The target was a DUF4178 domain-containing protein from Gammaproteobacteria.

Target sequence: MHLKPKTPKKINGRVKSLIQELNLDHKNSTFLRLTARDKSYRAGYCFNNCELESKKTGAKVVYGWQIWEDPKKSFIEAEFHAVIKENGSLLDISPRQTGEEKILFIEDSLRSSGRKSDDAWYSWTNLKMINGFVAETVKECEVVELDETYSELRILEG

Starting minibinder: KSPEAKKKYKKNLRDIGKDYDSQKMGLLKNLADALAAVDDSDGEAMAKKQAIFRKHHAKLGKLNASFLAKLKAAREEYARS

Computed backbone of the complex, before any changes:
Amino acid sequence: MHLKPKTPKKINGRVKSLIQELNLDHKNSTFLRLTARDKSYRAGYCFNNCELESKKTGAKVVYGWQIWEDPKKSFIEAEFHAVIKENGSLLDISPRQTGEEKILFIEDSLRSSGRKSDDAWYSWTNLKMINGFVAETVKECEVVELDETYSELRILEG
Amino acid sequence: KSPEAKKKYKKNLRDIGKDYDSQKMGLLKNLADALAAVDDSDGEAMAKKQAIFRKHHAKLGKLNASFLAKLKAAREEYARS
Repeated sequence: MHLKPKTPKKINGRVKSLIQELNLDHKNSTFLRLTARDKSYRAGYCFNNCELESKKTGAKVVYGWQIWEDPKKSFIEAEFHAVIKENGSLLDISPRQTGEEKILFIEDSLRSSGRKSDDAWYSWTNLKMINGFVAETVKECEVVELDETYSELRILEG
Repeated sequence: KSPEAKKKYKKNLRDIGKDYDSQKMGLLKNLADALAAVDDSDGEAMAKKQAIFRKHHAKLGKLNASFLAKLKAAREEYARS
């Protein structure tokens, strides 16, 4: 199967239901553009990218969920994500392999990430919903950098 | 831990993760296809969808248990290295 999740075009009913499942308020969601920063910032490594930016500029790291949907399959998901706050504005600094420059983001002040070791972060798994039912719940996890090519593995915490 | 032990651990994790991701994507495909096959005008459509979701969660639960067992074994091997 090829799910082709994309940024939702608007705050539709699937988006509202997903955000409600996270115990968050959809009115606090926002569309964020990719803000090009350091060339070394890598797709899929938002925690590291935001840590580096915060050390360089003092920008605050903000955690939350980026939202993806595939409407033809009635699929929607939330992926735990980090962005920065600069001059009162949220900025997404993590590039995408697909070149998509815009995400739908909702801040989650109750969850965060942090380093567990030199190459591992604690984090949260994706919430996935199909046809209004939860297909996968949010779980605590460890995200491990697997090699110099920056591949990652989500390791469920037991 | 030695660099050799860490490299072996990360390779083991990569292999475990690739297999898990492949199997999980298969479960999600099967779920989406099964739901799409339900005739929404059928008076039993919701009951059929709920049965499909129950089977999905049973399969996902087994896959997750297997994944956690493999991760535990990998972590124990690394701890001994």

Every structure and binding outcome here came from prediction, and none was measured.

The first round tried Gly17→Trp, which made the predicted interaction neither stronger nor weaker than that of the starting design, the initial incumbent. Gly17, on the binder's first helix, had no consistent contact with the target, while tryptophan reached the target's Leu153. The added hydrophobic contact brought no evident benefit, and glycine stayed.

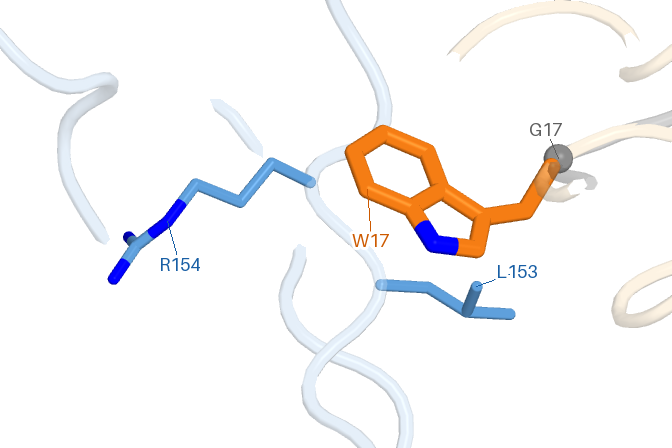
Gly17→Trp beside the target's Leu153 and Arg154, with the old side chain in gray, the new one in orange and target residues in blue. Each close-up shows one of several predicted models, with close polar atoms joined by dashes; the text follows the consensus of the predictions, so the two can differ.

Next came Lys29→Arg, and honestly, the prediction looked like a wash. Lysine and arginine both rested against the target's Met1 from this first-helix position. Exchanging one long, positive side chain for another preserved the chemistry, and a new contact elsewhere, between binder Phe67 and target Leu153, made no apparent difference.

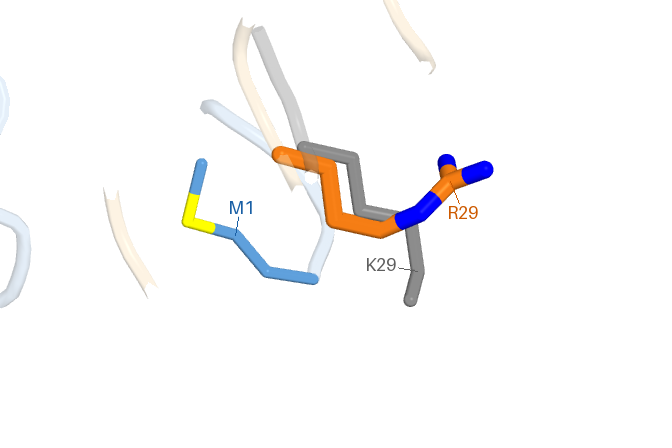
Lys29→Arg next to the target's Met1.

For Lys6→His, computed affinity was similar to the incumbent's. Neither side chain, near the beginning of the first helix, made a lasting contact with the target in this comparison, so there was probably little to gain or lose.

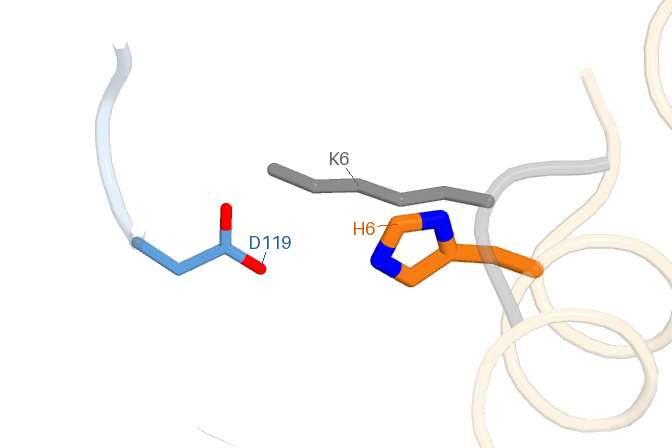
Lys6→His with the target's Asp119.

With Leu35→Arg, the modelled association deteriorated sharply. Leu35, on the first helix, had sat against the target's Ile130, whereas the arginine variant could not be placed reliably on the target at all. Its contacts were therefore unknown, but pushing a charge into a hydrophobic contact was a likely cause. Leucine stayed.

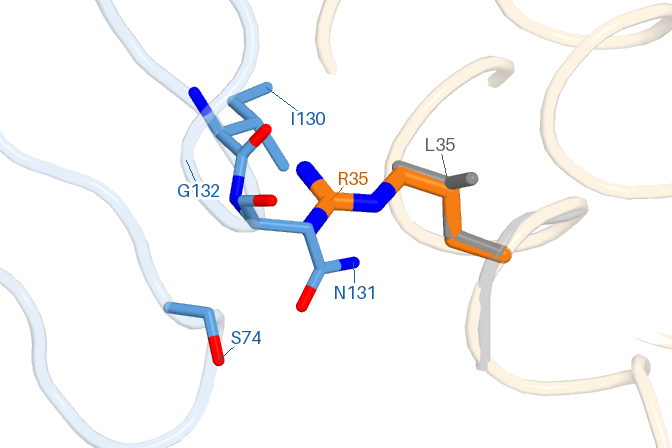
Leu35→Arg laid onto the earlier design's pose, with the target's Ser74, Ile130, Asn131 and Gly132.

The next entry, Arg75→Met, left predicted binding level with the incumbent's. Arg75, on the second helix, had formed a salt bridge with the target's Glu142, and methionine found no regular partner. Elsewhere, binder Asp21, Ala32 and Phe67 picked up target Tyr150, Ile130 and Leu153, respectively. Either those contacts compensated or the bridge had been worth little.

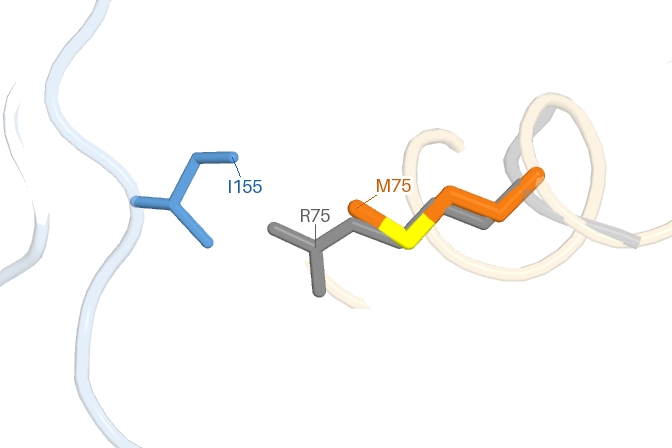
Arg75→Met near the target's Ile155, with the old binder laid onto the new pose.

The Lys29→Met variant was predicted to bind more strongly than the incumbent. Lysine had touched only the target's Met1, while methionine lay against Met1, His2, Leu3 and Lys73. The binder's Asp33 also gained a salt bridge to that lysine, and its Leu13 and Ala32 met target Leu146 and Ile130. Since arginine had made no difference here, shedding a positive charge near the target's Lys73 plausibly helped, perhaps along with the wider packing. This design became the incumbent.

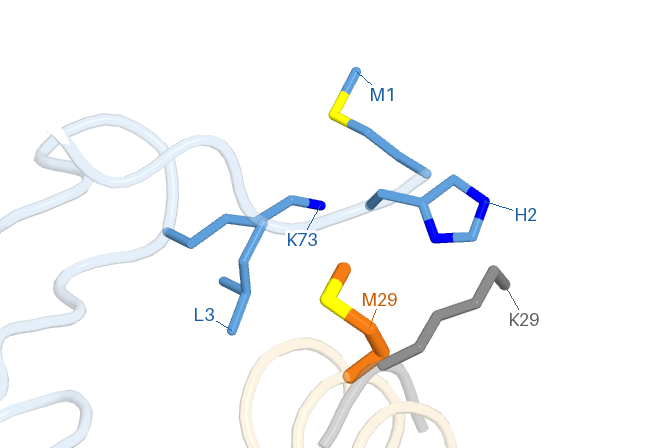
Lys29→Met among the target's Met1, His2, Leu3 and Lys73.

Relative to that incumbent, Leu31→Ile made the computed interaction neither stronger nor weaker. Leucine at this first-helix position had leaned on the target's Ile130, which isoleucine only grazed. The side chain remained hydrophobic and equal in size, which may have made the looser fit tolerable. The change was not kept.

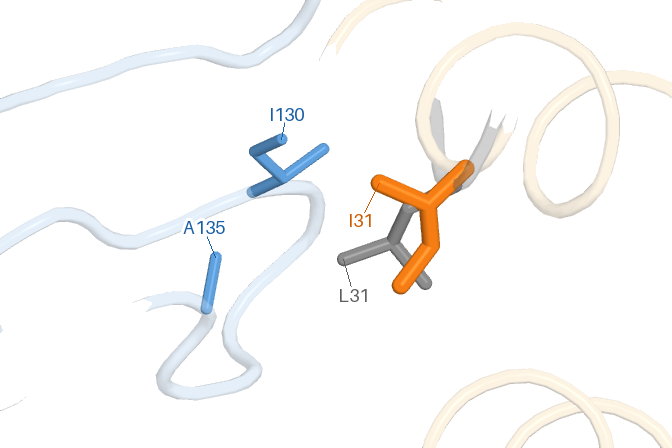
Leu31→Ile beside the target's Ile130 and Ala135.

The Asp33→Glu mutant, frankly, looked like a draw in the prediction. Aspartate on the first helix had paired with the target's Lys73, but glutamate, with the same charge and one more carbon, held no stable contact. That suggested the salt bridge had not been the main benefit of Lys29→Met.

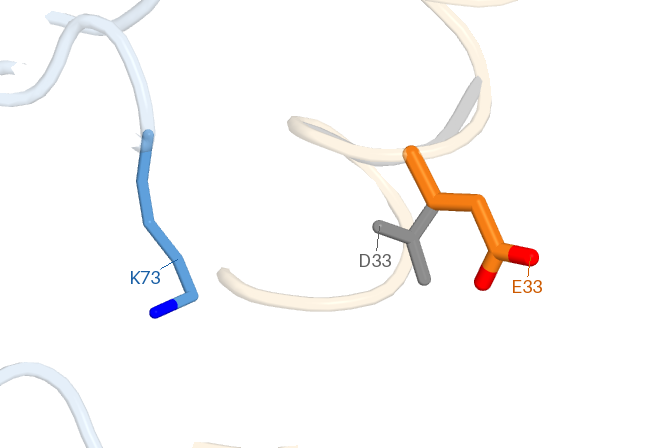
Asp33→Glu with the target's Lys73.

For Leu28→Tyr, predicted affinity was lower than the incumbent's. Leu28, on the first helix, had nestled against the target's Lys128 and Ile130. Tyrosine kept both, reached Ala135 and hydrogen-bonded to Glu136 on the target. However, binder Lys24 lost its packing against Glu136, and binder Ala32 lost Ile130. The bulky ring seemed to win its contacts at its neighbours' expense.

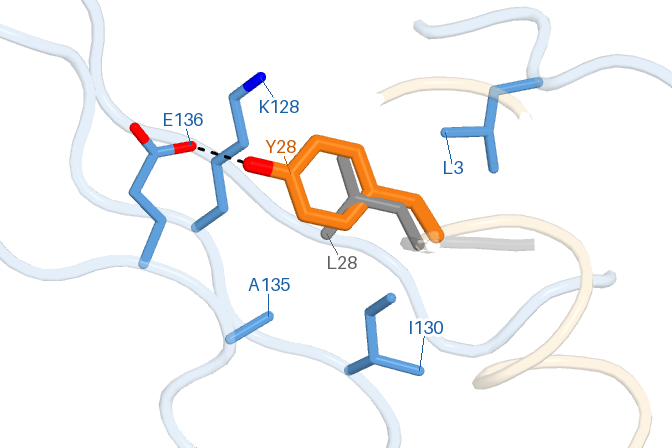
Leu28→Tyr among the target's Leu3, Lys128, Ile130, Ala135 and Glu136.

With Leu28→Lys, the predicted association fell far below the incumbent's. Leucine's packing against the target's Lys128 and Ile130 gave way to a positive charge close to Lys128, and the binder shifted. It gained some contacts elsewhere, but its Met25 and Met29 came away from target Leu3, and Met29 also left target Lys73. Repulsion probably compounded the lost packing. Both changes at position 28 pointed to a preference for a medium-sized hydrophobic residue, and leucine stayed.

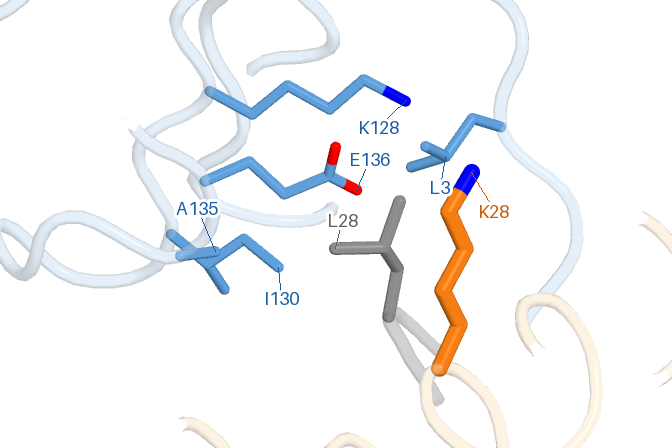
Leu28→Lys among the target's Leu3, Lys128, Ile130, Ala135 and Glu136.

The following round brought Ala32→Met, a predicted improvement on the incumbent. Alanine had reached only the target's Ile130 from the first helix, while methionine spanned Leu3, Lys73 and Ile130. Binder Met46 also gained a contact with target Phe133. Meanwhile, binder Met25 and Met29 gave up Leu3, and Met29 let go of Lys73. A long, flexible, nonpolar side chain apparently filled this patch better from position 32. The new incumbent carried both Met29 and Met32.

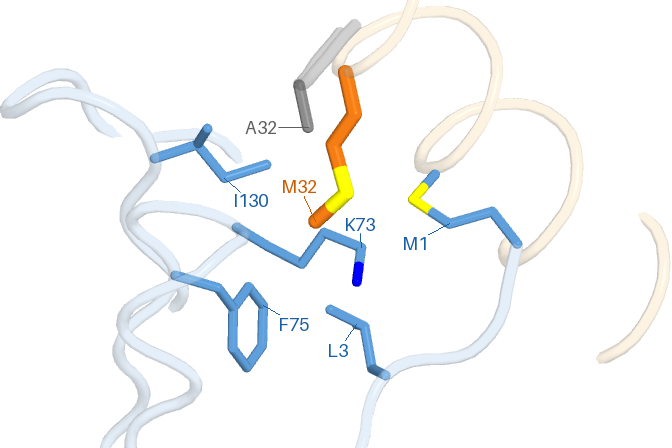
Ala32→Met with the target's Met1, Leu3, Lys73, Phe75 and Ile130.

The Leu71→Val variant was about equal to the incumbent in modelled binding. The shorter valine still reached the target's Ile155 from the second helix, as leucine had, although binder Phe67 lost touch with target Leu156. Retaining a hydrophobic partner for Ile155 seemed sufficient, and the incumbent stood.

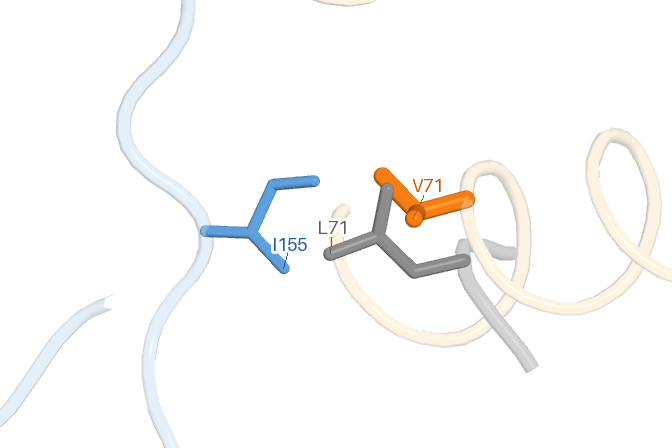
Leu71→Val beside the target's Ile155.

Compared with the incumbent, Met29→Glu neither strengthened nor weakened the predicted interaction. With Met32 in place, binder Met29 contacted only the target's Met1, and glutamate merely brushed Met1 and His2. Packing from position 29 thus seemed dispensable in this background. The result also fitted the idea that losing the positive charge had mattered earlier. Methionine was retained.

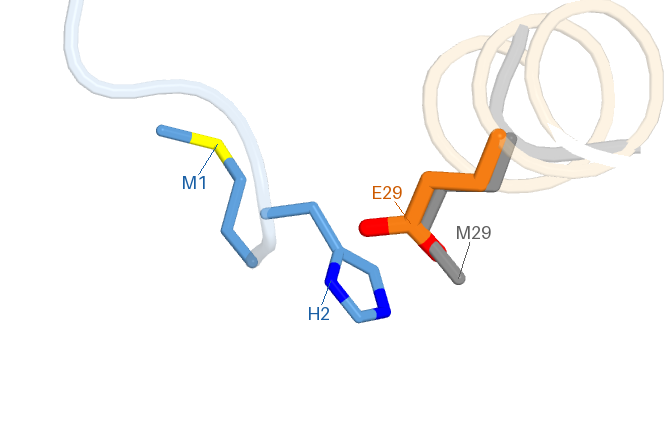
Met29→Glu near the target's Met1 and His2.

Then came His57→Arg, which honestly looked like a step backward in the prediction. His57, on the second helix, had hydrogen-bonded to the backbone of the target's Val134 and rested on Ala135. Arginine made no persistent contact, and binder His56 lost its own hydrogen bond to the Ala135 backbone. New packing by binder Lys49 and Phe53 did not make up the difference. Arginine was probably too long to reproduce histidine's close fit to the strand.

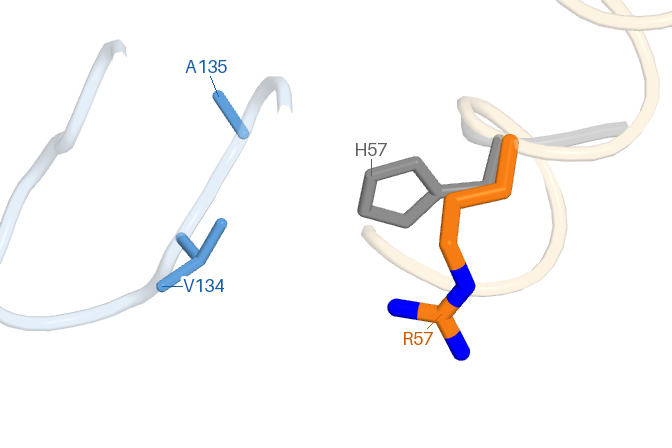
His57→Arg beside the target's Val134 and Ala135.

For Lys24→Phe, computed affinity came out below the incumbent's. Lys24, on the first helix, had sat near the like charge of the target's Lys128, but had also formed a salt bridge with its Glu136. Phenylalanine touched both residues without being able to pair charges, and binder Leu28 lost contact with target Ile130. Those losses apparently outweighed any relief from repulsion, so lysine stayed.

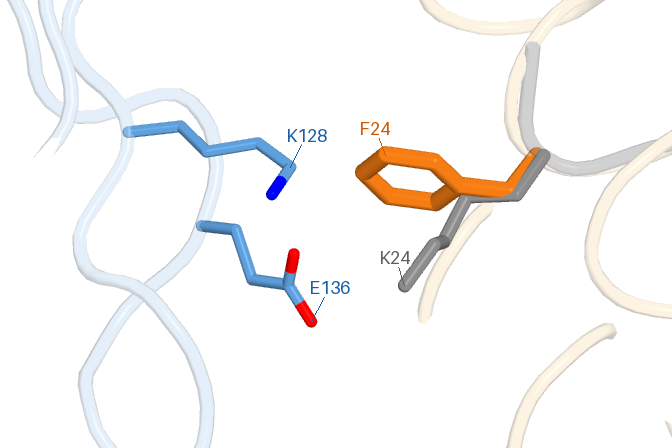
Lys24→Phe with the target's Lys128 and Glu136.

With Gly17→Tyr, the modelled association seemed to hold steady. Glycine had scarcely reached the target's Leu153, whereas tyrosine lay against both Leu153 and Ile155. Binder Leu13 and Met29 also picked up target Val144 and Leu3, respectively. As with tryptophan, the contacts did not explain why extra packing earned nothing, and the change was not kept.

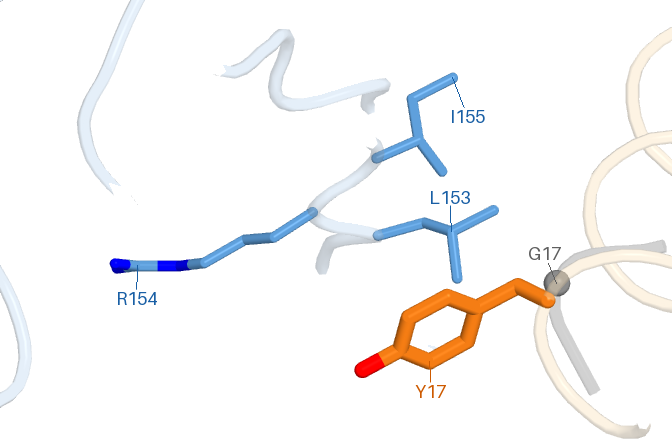
Gly17→Tyr beside the target's Leu153, Arg154 and Ile155.

The best design overall combined Lys29→Met and Ala32→Met. It ranked far above the start in predicted binding, with a confidently modelled interface.

Its sequence: KSPEAKKKYKKNLRDIGKDYDSQKMGLLMNLMDALAAVDDSDGEAMAKKQAIFRKHHAKLGKLNASFLAKLKAAREEYARS

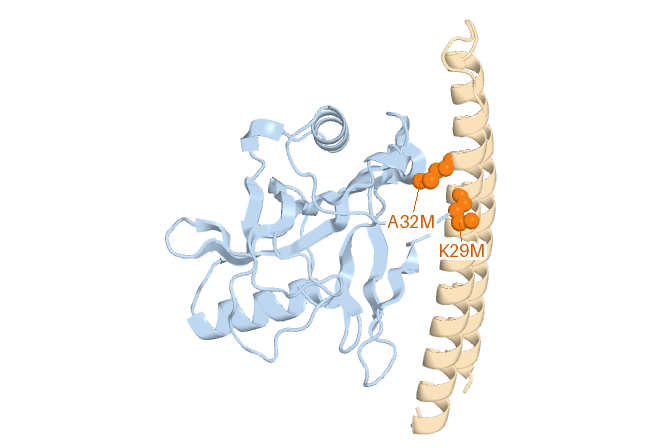
The whole final complex, with the target in pale blue, the binder in pale orange and the side chains from Lys29→Met and Ala32→Met as orange spheres.

The predictions favored, above all, hydrophobic cover for the target's Ile130, supplied by binder Leu28, Leu31, Met32, Leu35 and Phe53. Leucine was the best residue tried at 28 and 35, position 31 also accepted isoleucine, and 32 did better with a methionine long enough to reach target Leu3 and Lys73. Position 29 appeared to prefer having no positive charge.

On the polar side, the predictions favored binder Lys24 paired with target Glu136, and binder His56 and His57 hydrogen-bonded to the target backbone at Ala135 and Val134. The second helix also covered target Phe133 with Met46, Gln50 and Phe53, and the area around target Ile155 and Leu156 with Asn64, Phe67, Leu68 and Leu71. Of those packing positions, only 71 was varied, and it tolerated valine. The changes tried at 6, 17 and 75 mattered little.

The things to avoid, by these predictions, were positive charges at 28 or 35 most of all, followed by a bulky ring at 28 and changes that gave up the salt bridge at 24 or the backbone hydrogen bond at 57.